# Substitutions in a nanobody against ADP-ribosylation factor

The nanobody covered a largely hydrophobic surface of ADP-ribosylation factor, a small GTPase, spanning helices, strands and a loop. All structures and effects described here were computed, and none was measured experimentally.

Target: MGLALTKIWRNLFGKKDMRILMVGLDAAGKTTILYKLKLGEVVTTIPTIGFNVETVEYKNISFTVWDVGGQDKIRPLWRHYYSNTDGLIFVVDSNDRERINDARDELARMLSEDELRDAALLVFANKQDLPNAMSATDVTEKLQLSNIRNRHWYIQSTCATSGDGLYEGLDWLSRTLASKSSS

Starting nanobody: QVQLQESGGGLVAAGGSLRLSCAASGNTSSIRVMGWYRQAPGKERELVASISASGSTYYADSVKGRFTISRDNAKNTVYLAMASLKPEDTAVYYCAALEFPGSLGIILPGKPKLYWGQGTQVTVSS

In silico complex, binder last:
Amino acid sequence: MGLALTKIWRNLFGKKDMRILMVGLDAAGKTTILYKLKLGEVVTTIPTIGFNVETVEYKNISFTVWDVGGQDKIRPLWRHYYSNTDGLIFVVDSNDRERINDARDELARMLSEDELRDAALLVFANKQDLPNAMSATDVTEKLQLSNIRNRHWYIQSTCATSGDGLYEGLDWLSRTLASKSSS
Amino acid sequence: QVQLQESGGGLVAAGGSLRLSCAASGNTSSIRVMGWYRQAPGKERELVASISASGSTYYADSVKGRFTISRDNAKNTVYLAMASLKPEDTAVYYCAALEFPGSLGIILPGKPKLYWGQGTQVTVSS
């Protein structure tokens, strides 16, 4: 799985600098996805050191964890990571009915940011291996994705622990981003 | 554990200038963004300017063109140069540092933490 995803990643994004932001509520599975994509291994071997950090050029991939509570003061600082963002991956826990409306509200707030208006949206409806998880159709309804009008978007059912669905979602995203850069 | 020390506040006439400094100390290895917030009496604390580890900057609309944020990497210090000051700029100015793990291209999941300085008063007289 790791070698296949690495080759796909290189083939899909490898010759073009892409800025991809991955976000979602805590515990949605973002860390597991990073590990399955072999991105977590890169980060752990090249740590950020102080304010004098050299830029590490690794496909310009970024993701952000939303922290419920103090977000009002932190949210404006995320703009440093929104600029020049080509793709946005929103990871949602498909089994967390209690917080799906919070996820909807955070997604809507993020999509209203001017710096992100041109970013393509990939939603990972994660944790589909759980027996009572909401379907991708249910998640689409709960997140109100069908109301999105001025943005390319796609929803992909995933199980981050097995890696199921990650390739399909990234394949859509890479093709969508490639078509936007063509003239 | 990040500690932030502001300096440079004071009283200045309208149209004047001030330069705020904020020195960061402690375990600064995971600081990704530093910036300045301000809180006027009766108002909520609001972001004024910020600068990322890569050098990108942001300014609130109310200060664009008058304020400049910069950094000295060797001293772990950020500066806010404030020019053409107006009475409405009167506030307590707080240095802030955003911590979360990860490298510049990949930010690891985790709870981000915002550290605050104690604040420095800026008063602009009319």

Numbering runs sequentially along each chain, without an antibody scheme. At the start, the binder's CDRs and framework gathered around the target helix from Lys73 to Tyr81, while CDR3 also reached target Lys30, Thr31, Leu34 and Val65. Each mutant was built on and compared with the working design, the best so far. Substituted residues belong to the binder, and the residues they touch belong to the target.

Mutant 1 was Thr28Leu + Val33Met + Leu114Ile. Thr28 had grazed Gly50 and Phe51, Val33 lay against Leu77, His80 and Tyr81, and Leu114 against Lys73 and Ile74. Predicted binding was far weaker than for the starting design. No reliable pose emerged, but two substitutions reshaped side chains facing the helix, so a poor fit there was plausible.

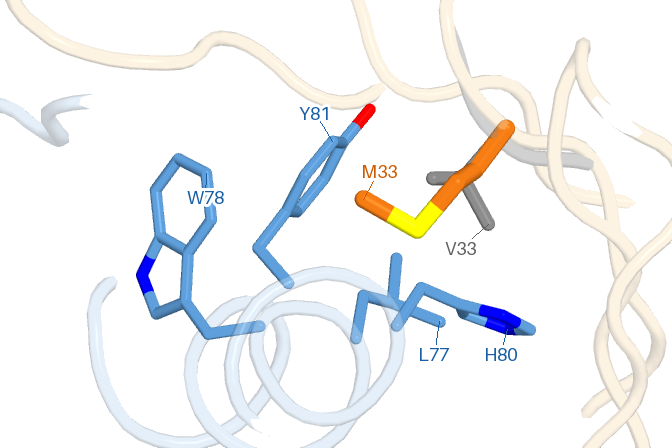
Val33Met beside target Leu77, Trp78, His80 and Tyr81, with the old side chain gray, the new one orange and target residues blue. In every panel, a dashed line is a polar contact in that particular model; the description keeps to bonds found in a majority of the models.

Mutant 2 was Gly105Trp + Pro112Trp. Gly105 had brushed Val56, and Pro112 rested on Ile74 and Trp78. This binder was predicted to bind more weakly. Trp112 kept both partners and Trp105 found no steady one. The pose shifted, parting binder Phe100 from target Trp78 and binder Pro109 from target Lys30 and Thr31, perhaps to accommodate the bulky rings.

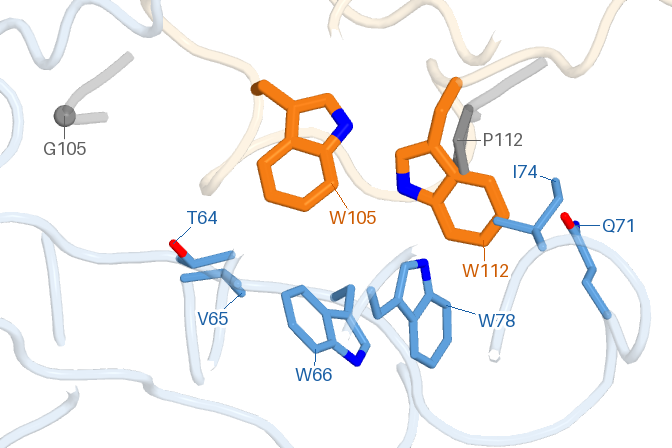
Gly105Trp + Pro112Trp with target Trp66, Ile74 and Trp78.

Mutant 3 was Val33Ile + Ile106Asp + Pro112Met. Val33 contacted Leu77, His80 and Tyr81, Ile106 skimmed Leu39 and Val43, and Pro112 contacted Ile74 and Trp78. It was a stronger predicted binder and became the working design. The pose moved, and binder Phe100 left target Trp78. Ile33 kept the same partners, Asp106 made only glancing contacts, and Met112 added Trp66. Flexible methionine may have suited this aromatic patch, although its contribution was not isolated.

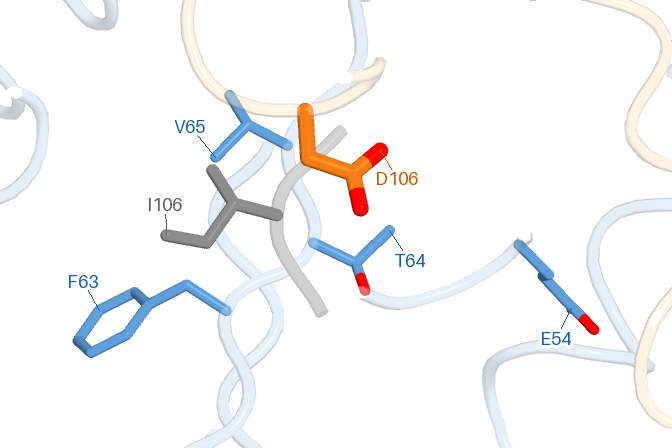
Ile106Asp near target Glu54, Phe63, Thr64 and Val65.

Mutant 4 was Leu98Ser + Phe100Leu. Leu98 had sat on Ile74 and Leu77, and Phe100 now lay on Thr64 and Trp66. The computed effect was strongly unfavorable, leaving no trustworthy pose. Both substitutions removed hydrophobic bulk, probably leaving this surface poorly covered.

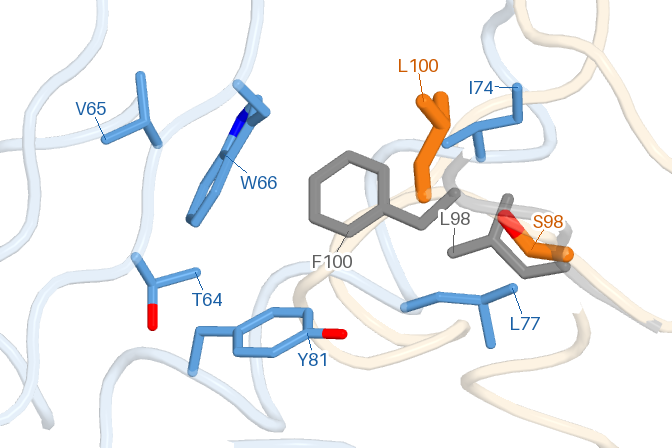
Leu98Ser + Phe100Leu with target Thr64, Trp66, Ile74 and Leu77.

Mutant 5 was Tyr58Phe + Ile107Pro. Tyr58 had packed against Arg79 and hydrogen-bonded to it, while Ile107 touched Gly40 and Val43. The pair seemed roughly neutral in the prediction and was not kept. In a shifted pose, Phe58 lay against Arg79 and His80, and Pro107 had no steady partner. Apparently neither the hydroxyl nor the isoleucine contact was essential.

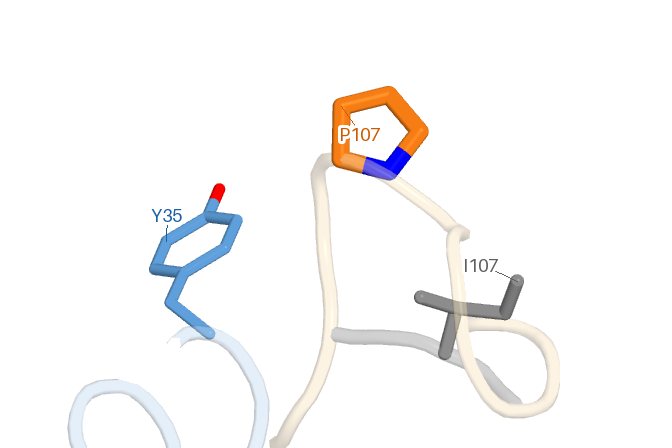
Ile107Pro near target Tyr35.

Mutant 6 was Ser103Val + Ile107His. Ser103 had lacked a steady contact, and Ile107 lay on Gly40 and Val43. Modelled binding came out stronger, and both were carried forward. His107 made no lasting contact, but Val103 settled against Leu34, Thr55, Val56 and Val65, a mostly nonpolar patch that probably suited valine better than serine. Binder Arg32 also gained target Val53, and binder Met112 gained target Tyr81.

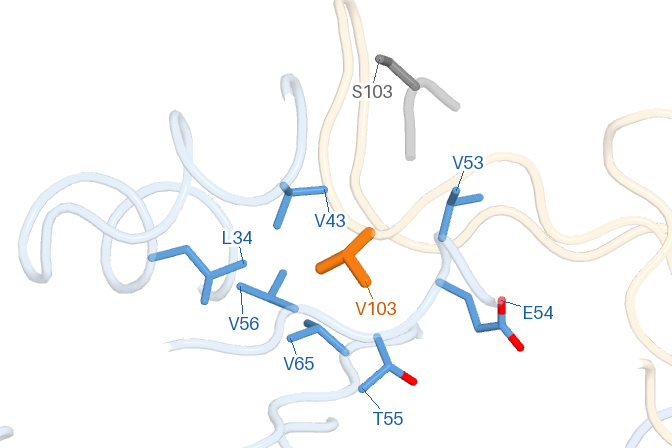
Ser103Val among target Leu34, Thr55, Val56 and Val65.

Mutant 7 was Ile33Met + Ile51Lys + Met112Leu. Ile33 had contacted Leu77, His80 and Tyr81, Ile51 grazed His80, and Met112 spanned Trp66, Ile74, Trp78 and Tyr81. Predicted binding strength fell far below that of the working design. As with the earlier Met33 mutant, no dependable pose formed. Charging the usually inward-facing position 51 or shortening the reach at 112 could also have been responsible.

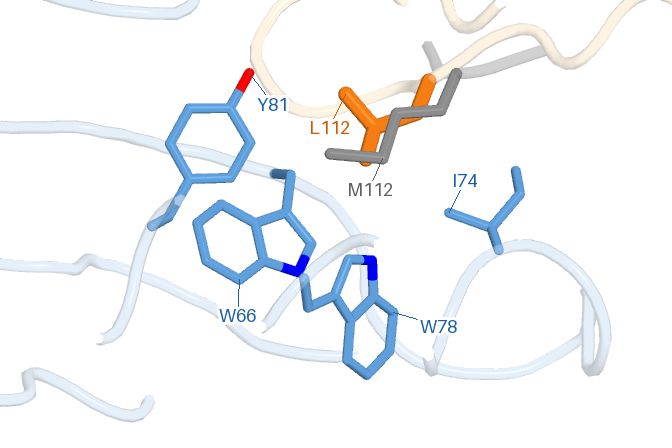
Met112Leu with target Trp66, Ile74, Trp78 and Tyr81.

Mutant 8 was Ile33Arg + Pro101Asp + Val103Pro. Ile33 faced Leu77, His80 and Tyr81, Pro101 had no steady partner, and Val103 occupied the patch around Leu34 and Val65. This binder was expected to bind much more weakly, and its placement was uncertain. A long, charged arginine may have fitted the helix badly, and moving a proline may have distorted CDR3.

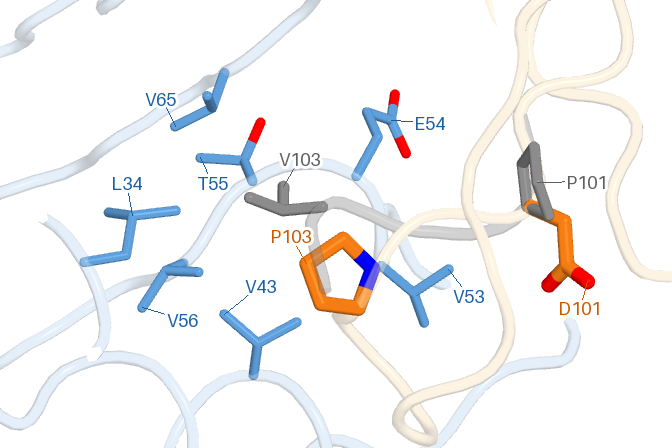
Pro101Asp + Val103Pro near target Leu34, Val53, Val56 and Val65.

Mutant 9 was Leu98Tyr + Phe100Tyr. Leu98 had covered Ile74 and Leu77, while Phe100 touched Glu54, Thr64, Trp66 and Tyr81. It was a far weaker predicted binder, with no convincing pose. Since smaller residues had also fared badly, this pair probably needed a close nonpolar fit, though neither position was tested alone.

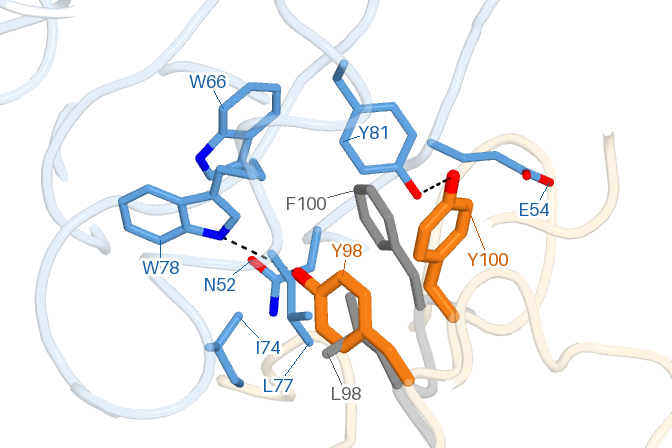
Leu98Tyr + Phe100Tyr with target Glu54, Trp66, Ile74, Leu77 and Tyr81.

Mutant 10 was Ser29Tyr + Arg32Tyr + Ser50Met. Ser29 had no regular partner, Arg32 touched Val53 and formed a salt bridge with Glu54, and Ser50 hydrogen-bonded to His80. The modelled effect was severely unfavorable. The complex could not be placed with confidence, perhaps because two polar anchors were removed together.

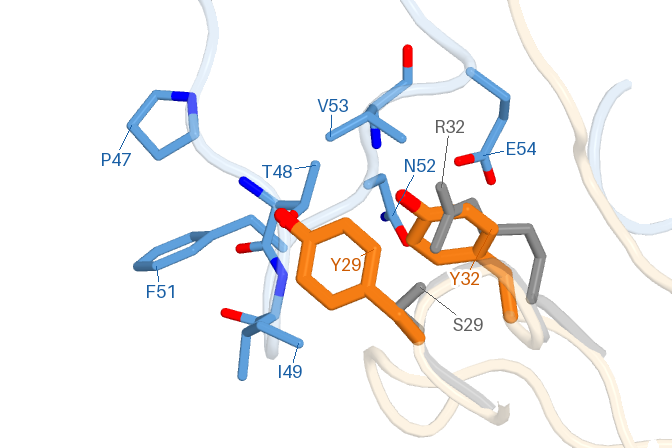
Ser29Tyr + Arg32Tyr near target Phe51, Asn52, Val53 and Glu54.

Mutant 11 was Ser52Ala + Ser54Ile. Ser52 had leaned on His80, and Ser54 made no steady contact. The pair seemed to hurt predicted binding. Ala52 kept His80 and Ile54 reached Val53, while binder Pro109 gained target Lys30 and binder Phe100 lost target Tyr81. That loss may have mattered, but the contacts offered no clear explanation.

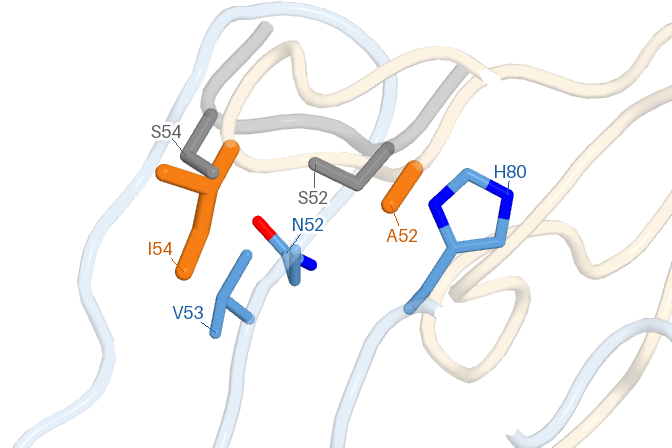
Ser52Ala + Ser54Ile with target Asn52, Val53 and His80.

Mutant 12 was Arg32Lys + Pro101Arg. Arg32 had touched Val53 and paired with Glu54, while Pro101 had no stable contact. Computed binding came out stronger, making this the working design. Lys32 preserved the salt bridge, and Arg101 only brushed Val53. Binder Gly102 gained a backbone-to-backbone hydrogen bond with target Val53, and binder Leu104 took over target Val56 from binder Val103. Removing the proline may have freed the loop to pair with the target backbone.

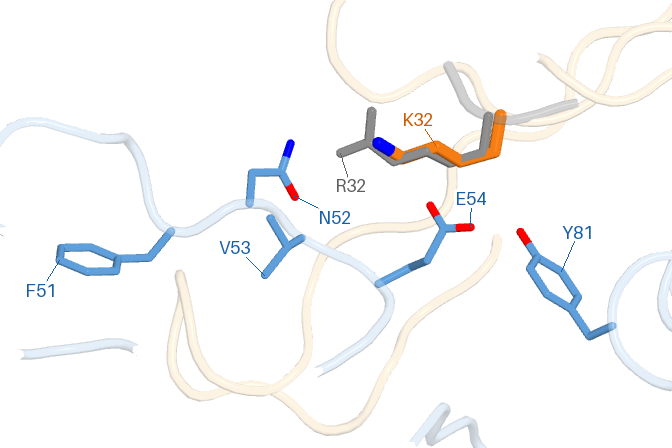
Arg32Lys beside target Val53, Glu54 and Tyr81.

Mutant 13 was Lys32Asp + Leu104Gly + Leu108Phe. Lys32 had paired with Glu54, Leu104 covered Leu34, Val43 and Val56, and Leu108 grazed Thr31. Predicted binding strength was lower than for the working design. Asp32 hydrogen-bonded to Tyr81 instead, Gly104 lost its partners, Phe108 rested on Thr31, and binder Gly102 lost its backbone bond. Placing a negative charge near target Glu54 was a likely cost.

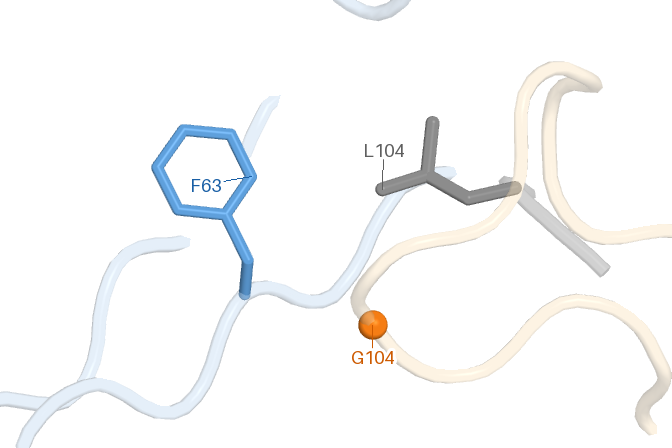
Leu104Gly near target Phe63.

Mutant 14 was Leu104Gly + Leu108Phe, again replacing the leucine on Leu34, Val43 and Val56 and the one grazing Thr31. This binder was predicted to bind about as strongly as the working design and was not kept. Gly104 only skimmed Val43 and binder Gly102 again lost its bond. Perhaps in compensation, Phe108 packed against Thr31, Leu34 and Tyr35, with a backbone hydrogen bond to Thr31. The comparison pinned the previous mutant's decline on Lys32Asp.

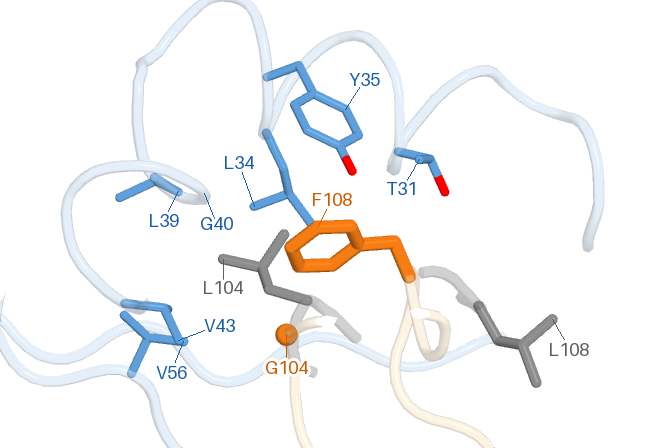
Leu104Gly + Leu108Phe with target Thr31, Leu34, Tyr35, Val43 and Val56.

Mutant 15 was Phe100Pro + Gly102Arg. Phe100 had contacted Glu54, Thr64, Trp66 and Tyr81, and Gly102 bonded to the Val53 backbone. It was a much weaker predicted binder. Pro100 only grazed Tyr81, and Arg102 found no steady partner. Binder Ser56, Leu104 and Lys111 also lost interactions with target His80, Leu34 and Asp67, respectively, suggesting that the original pair had helped seat the wider interface.

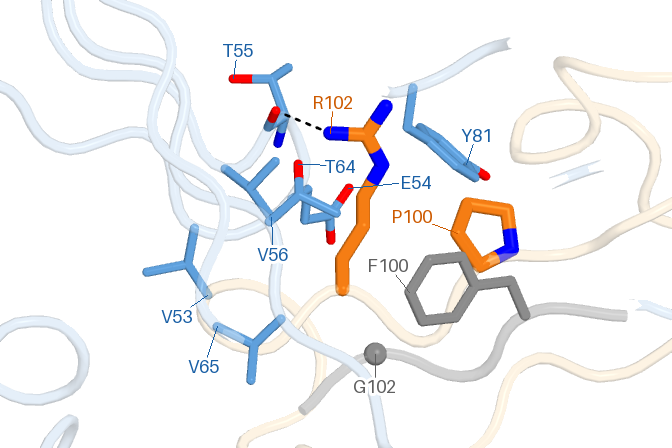
Phe100Pro + Gly102Arg with target Val53, Glu54, Thr64 and Tyr81.

Mutant 16 was Ser30Asn + Leu108Phe, at positions that had lightly touched Asn52 and Thr31, respectively. The computed effect was essentially neutral, and the working design stood. Asn30 had no steady contact, Phe108 lay on Thr31, and binder Pro109 gained target Val65. Extra packing at this edge apparently added little.

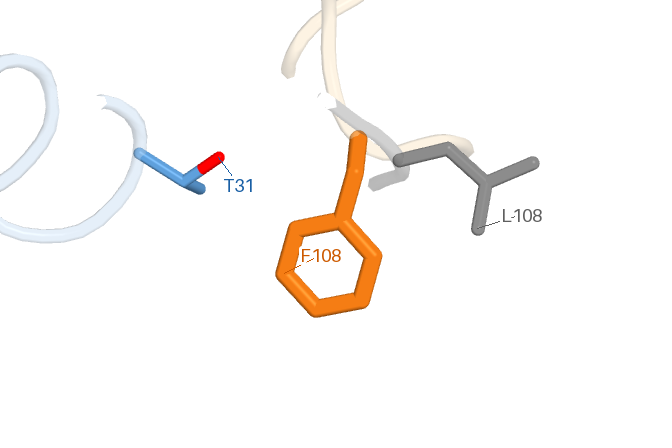
Leu108Phe beside target Thr31.

Mutant 17 was Ile33Val + Val103Ser + Asp106Ile, restoring three starting residues. Ile33 had contacted Leu77, His80 and Tyr81, Val103 touched Leu34 and Val65 and bonded to the Val53 backbone, and Asp106 had no steady partner. The reversions seemed to hurt predicted binding badly. Val33 kept only His80, Ser103 merely grazed Gly50, Ile106 stayed unengaged, and binder Ser56 lost its bond to target His80. Lost packing at 33 and 103 was the likeliest cause.

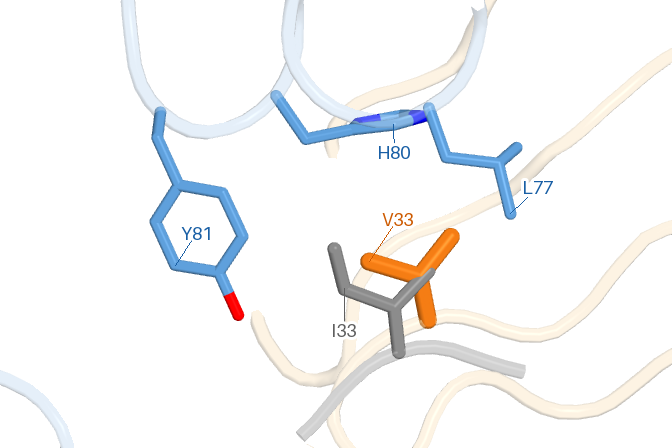
Ile33Val with target Leu77, His80 and Tyr81.

The best design overall was mutant 12, carrying Arg32Lys + Val33Ile + Pro101Arg + Ser103Val + Ile106Asp + Ile107His + Pro112Met. Its predicted binding was far stronger than that of the starting nanobody, with moderate confidence in the modelled interface.

Final nanobody: QVQLQESGGGLVAAGGSLRLSCAASGNTSSIKIMGWYRQAPGKERELVASISASGSTYYADSVKGRFTISRDNAKNTVYLAMASLKPEDTAVYYCAALEFRGVLGDHLPGKMKLYWGQGTQVTVSS

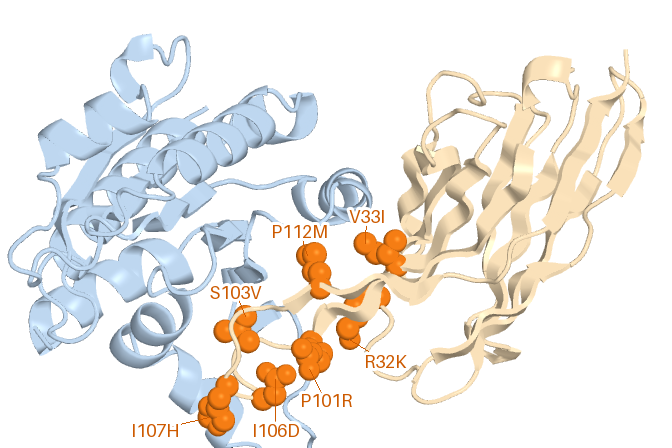
The final complex, with the target pale blue, the binder pale orange and side chains that differ from the start as orange spheres.

Against this target, the predictions favored closely fitted hydrophobic side chains on Trp66 and the helix from Ile74 to Tyr81, supplied by binder Ile33, Leu98, Phe100 and Met112. They also favored a small nonpolar residue at binder 103 against target Leu34 and Val65, a positive charge at binder 32 facing target Glu54, and a CDR3 backbone able to pair with target Val53. Binder Ser50 and Ser56 hydrogen-bonded to target His80, while binder Glu44 and Lys111, never varied, formed salt bridges with target Lys73 and Asp67.

Binder positions 58, 107 and 108 appeared more forgiving. The predictions argued against an acidic residue at 32 and, from combined substitutions only, against long side chains at 33, resizing 98 and 100, and tryptophan or leucine at 112.